Side-chain changes in a minibinder for adenine phosphoribosyltransferase

The starting design is a 65-residue minibinder, modelled with its strands lying against adenine phosphoribosyltransferase from Caldilineae. All structures and binding outcomes here come from computation, and none is a measurement.

Target sequence: MIPPHLLTPYPVELAGVRRQLPRVEIAPGVVIAILNILGDVELTEAVAQALVDRLPAEAEALAVPEAKALPLCYAMAVKSGLPYVVLRKACKPYMTGAISAEVVSITTGQPQMLWLDGRDIAKVQGKQVLVVDDVISTGSTLQGARQLLHEAGAQVWGSAAIMTEGDPAAWADVIALGNLPVWIVSSQ

Starting binder: SKELAAAKRPLGKDEATWSIIDANGDETPIENVDDYDFEFVHAFMAVDEDGNPYIYAIYIAEKKQ

Structure prediction before any mutation:
Amino acid sequence: MIPPHLLTPYPVELAGVRRQLPRVEIAPGVVIAILNILGDVELTEAVAQALVDRLPAEAEALAVPEAKALPLCYAMAVKSGLPYVVLRKACKPYMTGAISAEVVSITTGQPQMLWLDGRDIAKVQGKQVLVVDDVISTGSTLQGARQLLHEAGAQVWGSAAIMTEGDPAAWADVIALGNLPVWIVSSQ
Amino acid sequence: SKELAAAKRPLGKDEATWSIIDANGDETPIENVDDYDFEFVHAFMAVDEDGNPYIYAIYIAEKKQ
Repeated sequence: MIPPHLLTPYPVELAGVRRQLPRVEIAPGVVIAILNILGDVELTEAVAQALVDRLPAEAEALAVPEAKALPLCYAMAVKSGLPYVVLRKACKPYMTGAISAEVVSITTGQPQMLWLDGRDIAKVQGKQVLVVDDVISTGSTLQGARQLLHEAGAQVWGSAAIMTEGDPAAWADVIALGNLPVWIVSSQ
Repeated sequence: SKELAAAKRPLGKDEATWSIIDANGDETPIENVDDYDFEFVHAFMAVDEDGNPYIYAIYIAEKKQ
């Protein structure tokens, strides 16, 4: 039985904006907190500005895996003046000259792929790029993104996310505004 | 019956250490992973006592008939 206090919202303050994040029991005895920026203009604007303020001076472009972090990366691009590219989860027929990289699966299922439209290669080729995501948990999407951008001829300077998940010591090299725990409790 | 299991994979390694998480939260190593069916739940990056990163992956495990 999950302790009752783990079924209430998890308070956070991100870039001066306070939110109550829902906690969800995703399996018996396993609880996570959900960060969802979709539809949240105030939070998205605030965290985008805070992340832009932390970008290295050398940053020349942003890259974002679809879909949940798209509003964040768009807001960051506007505030920074940097161009951005979207890393797609599927190759569409109109993506001429697309390149791809594998996201290493932590399950036994099919490998996941990230795709970059060939027409977007010029936006990142020879440039210092940061990968943007909303939450980083295992870093598998991040590693796939880094590989894809390397294939495009980019220099991946680093990564930015609103929050990391798990052990914050694992993410010392990520520009982040906070960390989400994972709660594992006895299921009696 | 179904149990929680953890798979811990050090970065850069192919193999994970598998354990059953019992009702008290104690982890007992699984000697033969082929005895179980696993359903992925969630995963995150962690560090061990020496600061080495590993993937902590949570599964629902059910022993095969």

The binder's fourth strand supplies most of the interface. Its Met45 forms backbone hydrogen bonds with target Ser137 and Asp167, while its His42 rests against target Ile26 and Ile32 and hydrogen-bonds to Glu165. Binder Phe40 and Phe44 add nonpolar contact on either side, helped by the fifth strand. Each variant makes substitutions in the parent sequence, the best binder up to that point.

1. What happens with Val41 to Ala and Val47 to Tyr? The variant scores below the starting design, which is kept. On the fourth strand, Ala41 loses valine's contact with target Ile26 and Ala27, probably for lack of reach. Tyr47 leans on target Asp167 but gives up a backbone hydrogen bond to it, along with contact with Ala169 and Ala170, and the binder shifts.

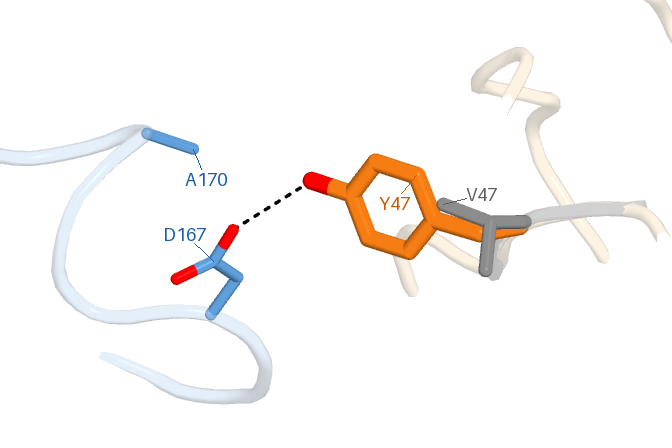
Val47 to Tyr near target Asp167 and Ala170, with the old binder overlaid on the new pose (old side chain gray, new orange, target blue). Each close-up shows one of several predicted models, with close polar atoms joined by dashes; the description keeps to bonds found in a majority of the models.

2. How do Pro10 to Lys, Asn24 to Asp and Met45 to Pro fare? Predicted affinity is lower, so they are dropped. Pro45 keeps the backbone bond to target Asp167 but loses the one to Ser137, plausibly because proline has no amide hydrogen to donate. Binder Val47 also loses its bond to target Asp167. Loop residue Asp24 gains one to target Gln188, and position 10 has no lasting contact either way.

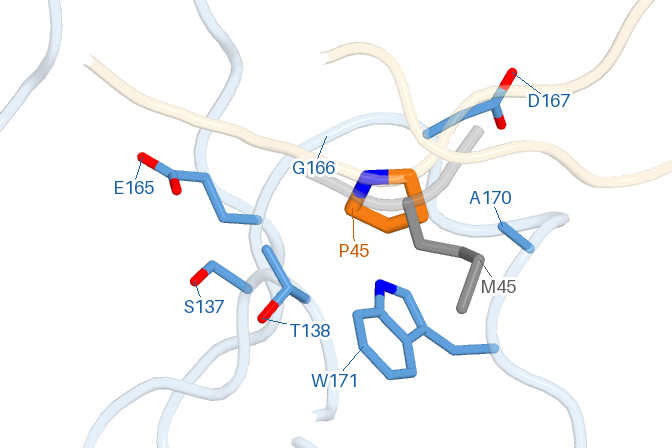
Met45 to Pro among target Ser137, Asp167, Ala170 and Trp171.

3. What about Leu4 to Val, Met45 to Gln and Ala46 to Glu? This variant comes out ahead in the prediction and becomes the parent sequence. First-strand position 4 moves from target Val30 to Ala27 and Pro28. Gln45 retains the bond to target Ser137 and contact with Trp171, though not the Asp167 bond, while Glu46 only grazes target Ile184. The gain may reflect a shift that brings binder Ala7, Arg9 and Ala16 onto target Ile106.

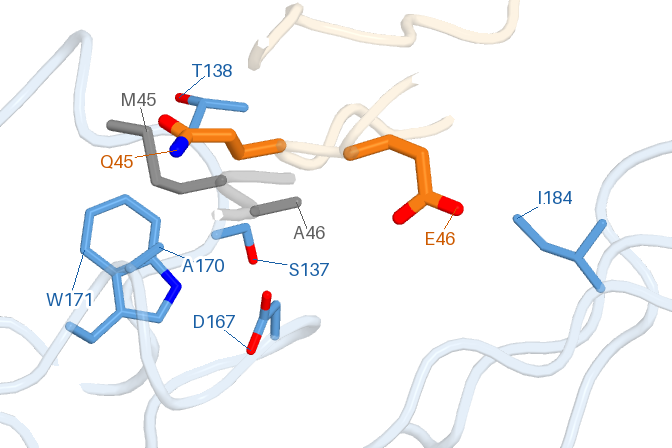
Met45 to Gln and Ala46 to Glu, with target Ser137, Asp167, Trp171 and Ile184.

4. What follows from Val4 to Lys, Arg9 to Val and Trp18 to Leu? The result is inferior by the score and is set aside. The binder adopts a different pose in which Lys4 has no steady partner. Positions 9 and 18, both previously against target Ile106, now meet target Ile26 and Pro28 respectively, suggesting that their larger side chains help set the parent's orientation.

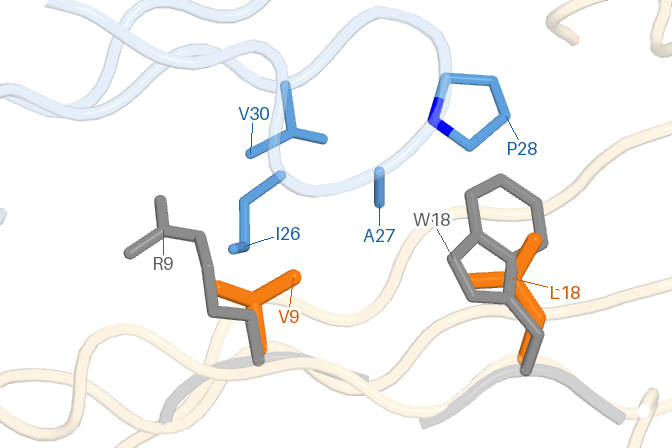
Arg9 to Val and Trp18 to Leu near target Ile26 and Pro28, with the old binder overlaid on the new pose.

5. Where do Ala43 to Phe, Phe44 to Met and Tyr56 to Arg lead? The variant scores far below the parent sequence, which stands. In a different pose, Phe43 lies against target Ile26 and Ile32, position 44 leaves target Val30 and Val182 for Thr107, and Arg56 makes no stable contact. A ring may not fit where alanine skims target Ser137, Thr138 and Glu165.

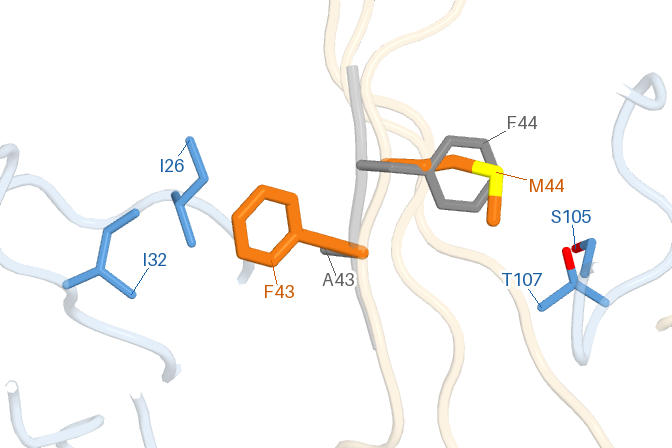
Phe44 to Met and Ala43 to Phe near target Ile26, Ile32 and Thr107, with the old binder overlaid on the new pose.

6. What comes of Gly25 to Ile, Val47 to Asn and Ile55 to Tyr? Predicted affinity is far lower, and none is kept. In the parent sequence, fifth-strand Ile55 sits against target Ile106 and Thr138, while the other two positions make only glancing contact. Tyrosine might crowd that site, but the variant cannot be placed reliably, so contacts cannot settle the cause.

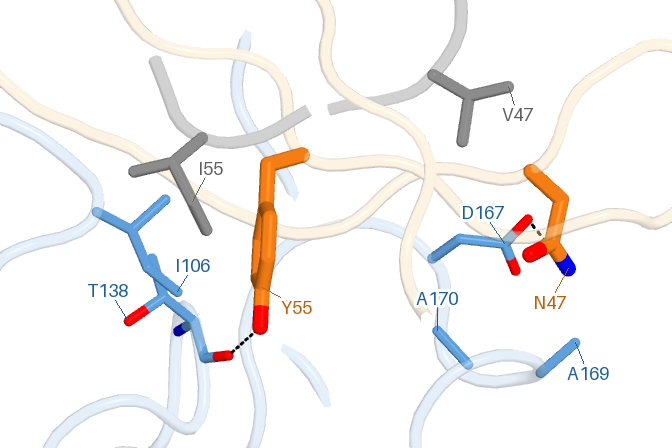
Ile55 to Tyr and Val47 to Asn, with target Ile106, Thr138 and Asp167.

7. How does the binder take Ala43 to Val, Glu46 to Arg and Ile55 to Leu? It comes out far behind in the prediction, leaving the parent sequence unchanged. Leu55 still meets target Ile106 and Thr138, Val43 joins it there, and Arg46 reaches target Asp167. The binder shifts, and its Ala7, Ala16 and Trp18 leave target Ile106. These contacts do not clearly explain so large a drop.

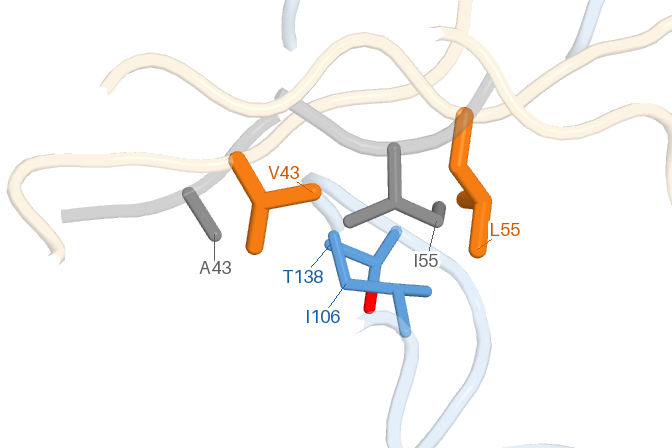
Ala43 to Val and Ile55 to Leu beside target Ile106 and Thr138.

8. What do Ile55 to Thr and Tyr56 to Lys do? The pair scores above the parent sequence and is carried forward. Thr55 keeps target Thr138 but releases Ile106, and position 56 trades a faint touch on target Val30 for one on Ile184. Binder Ala7, Ala16 and Trp18 leave target Ile106, Ile21 settles on target Ile184, and the Ala23 backbone bonds to target Ser186 and Ser187. Much of this shift also occurs in variant 7, so it cannot alone explain the gain. A small polar side chain may suit target Thr138.

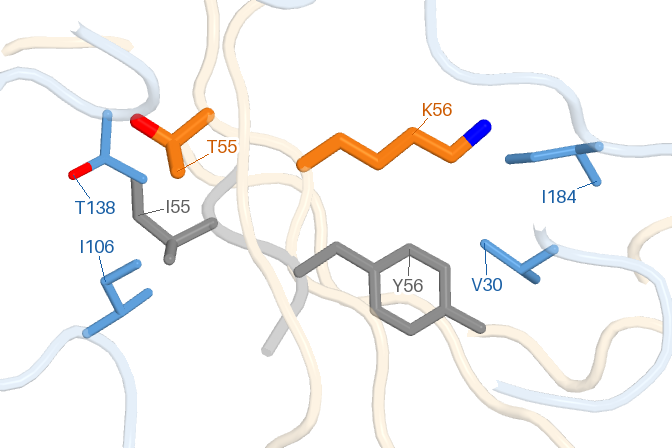
Ile55 to Thr and Tyr56 to Lys, with target Val30, Ile106, Thr138 and Ile184.

9. How do Ala43 to Ile, Glu46 to Val and Tyr59 to Phe compare? They score below the parent sequence and are dropped. Ile43 presses on target Ile106 and Thr138 and bonds through its backbone to Ser137, while Val46 adds target Gly166 to the Asp167 contact. Phe59, lacking the hydroxyl, nearly loses target Thr107. That loss, or bulk at position 43, may outweigh the added contacts.

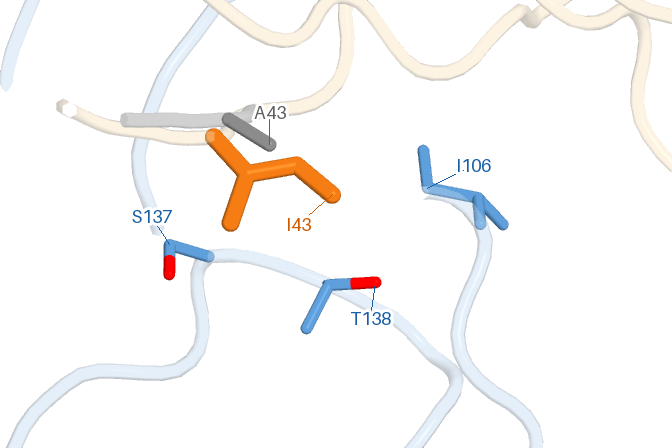
Ala43 to Ile beside target Ile106, Ser137 and Thr138.

10. What is the effect of Glu3 to Tyr, Lys13 to Gln and Ala57 to Gly? Predicted affinity is higher, making this the parent sequence. Positions 3 and 57 have no steady target contact before or after, and loop residue Gln13 now just brushes target Ile106. The benefit may be indirect, since binder Phe40 gains contact with target Thr108, and Tyr59 a hydrogen bond to the target Thr107 backbone.

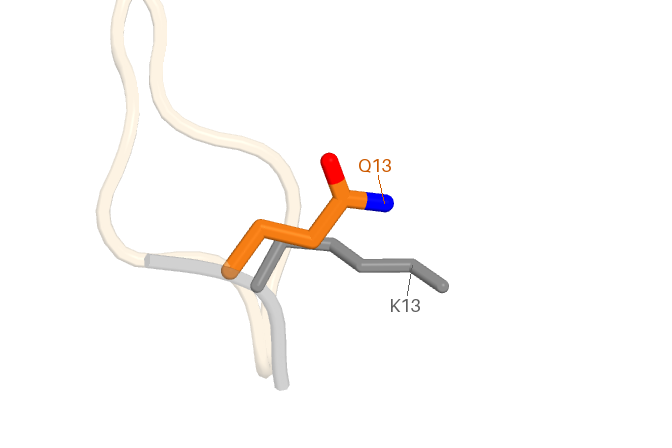
Lys13 to Gln, with no target residue near enough to draw.

11. What happens with Arg9 to Ile, Phe40 to Gln and Tyr59 to Ile? The variant is far inferior by the score and is discarded. Ile9 still touches target Ile106, but its side chain cannot hydrogen-bond, and Ile59 likewise loses the bond to target Thr107. Gln40 bonds to the target Ile106 backbone, apparently too little to offset those losses and the missing aromatic contact with target Thr107 and Thr108.

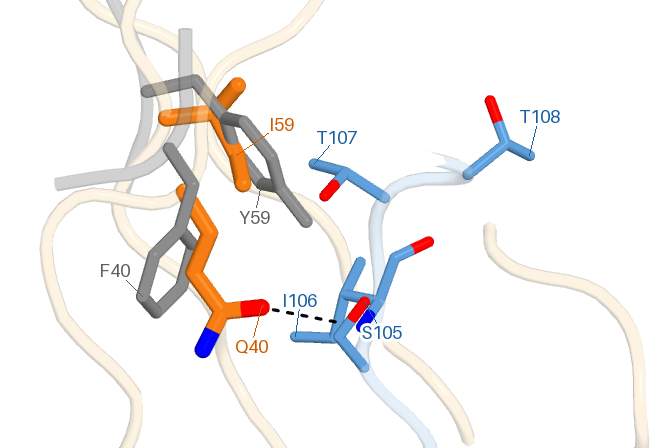
Phe40 to Gln and Tyr59 to Ile along target Ser105 through Thr108.

12. And Ala43 to Phe with Ile58 to Arg? This pair comes out far behind in the prediction, and the parent sequence stays. No dependable bound arrangement emerges. The parent has Ala43 against target Thr107 and Ile58 against target Val30, so crowding at the first site or charge at the nonpolar second could be responsible.

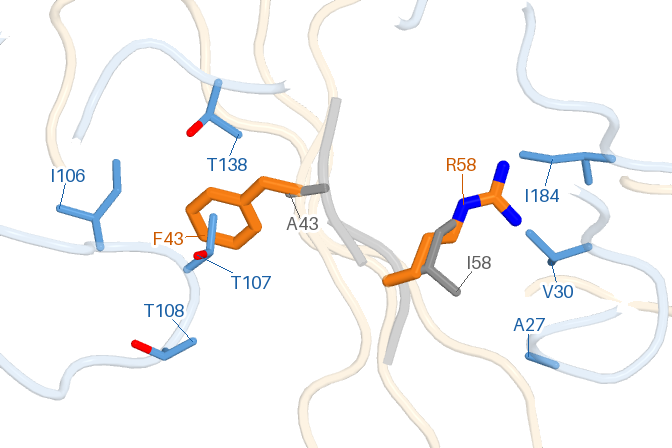
Ala43 to Phe and Ile58 to Arg, overlaid on the earlier pose near target Val30, Ile106 and Thr107.

13. How do Arg9 to Lys, Pro10 to Val and Val41 to Thr fare? Predicted affinity is much lower, so they are not retained. Lys9 keeps the charge and the contact with target Ile106 but loses the bond to its backbone, hinting that arginine's geometry matters. Thr41 still meets target Ile26, now with a more polar side chain, and position 10 remains unengaged. Binder Ile21 and Asn24 also lose target Ile184 and Gln188 respectively.

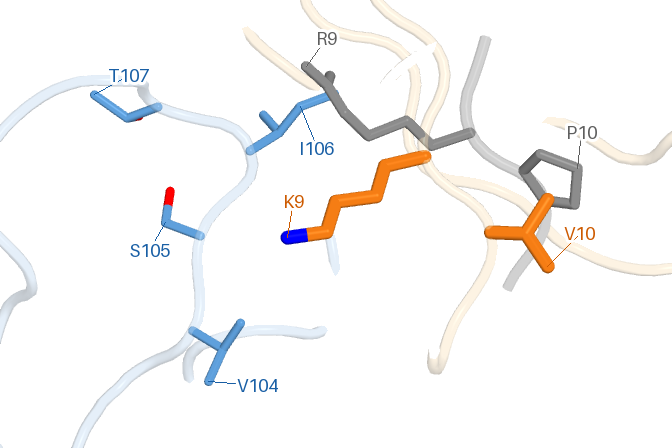
Arg9 to Lys and Pro10 to Val near target Val104 through Thr107.

14. What comes of Arg9 to Tyr, Glu46 to Tyr and Ile58 to Leu? The variant scores far below the parent sequence, which is kept. The replaced residues contact target Ile106, Asp167 and Val30 respectively. Losing arginine's hydrogen bond may contribute, but the new placement is too uncertain to tell.

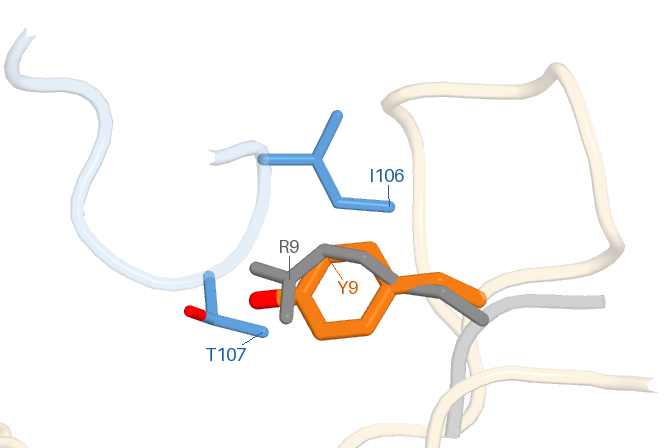
Arg9 to Tyr, with target Ile106 and Thr107.

15. What about Gly25 to Ser, Phe40 to Trp and Lys56 to Gly? The result is far inferior by the score and is set aside. In the parent sequence, Phe40 covers target Thr107 and Thr108, while Gly25 and Lys56 skim target Ile184. Tryptophan may be too large, or glycine may loosen the fifth strand, but there is no trustworthy pose to check against.

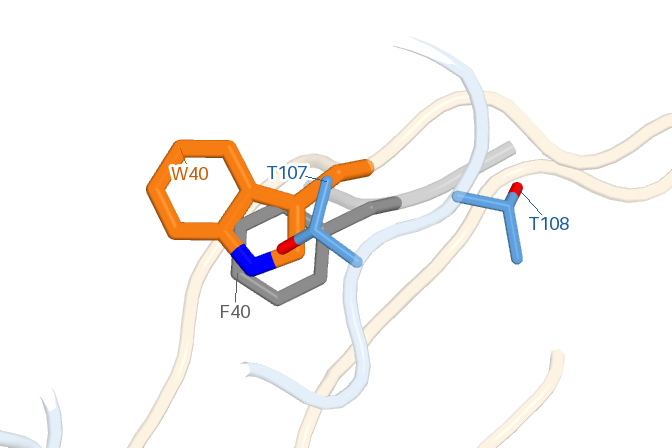
Phe40 to Trp, with target Thr107 and Thr108.

The best design is variant 10, which scores far above the start. It carries Glu3 to Tyr, Leu4 to Val, Lys13 to Gln, Met45 to Gln, Ala46 to Glu, Ile55 to Thr, Tyr56 to Lys and Ala57 to Gly, and its interface is predicted with confidence.

Final binder: SKYVAAAKRPLGQDEATWSIIDANGDETPIENVDDYDFEFVHAFQEVDEDGNPYTKGIYIAEKKQ

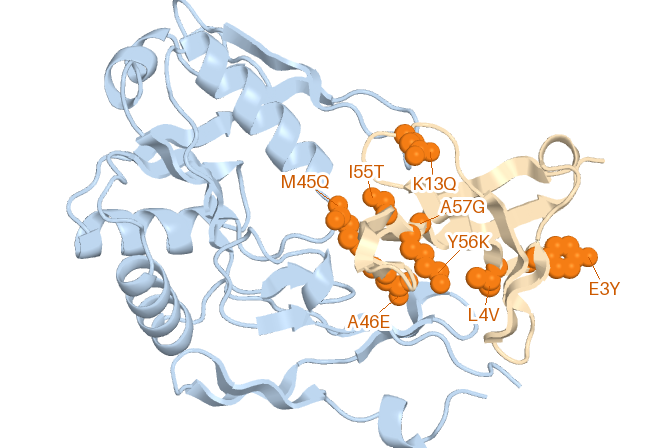
The final complex, with the target pale blue, the binder pale orange and side chains that differ from the start as orange spheres.

What does this target want from a binder? Substitutions always come in groups here, so single-position lessons are inferences. The predictions favor a fourth strand whose position 45 pairs its backbone with target Ser137 and Asp167. Nearby, binder His42 (never varied) bonds to target Glu165, and Phe44 covers target Gly166 and Val182. They also favor Arg9 and Tyr59 bonding to the backbone of the target's Ile106–Thr108 loop, with Phe40 alongside. Nonpolar binder Val4, Val41 and Ile58 suit the target's Ile26–Val30 patch, while binder Ile21, Ala23 and Asn24 hold the target's C-terminal stretch. The predictions weigh against replacing Arg9, even with lysine, enlarging Ala43, putting proline at position 45, or removing the hydroxyl of Tyr59.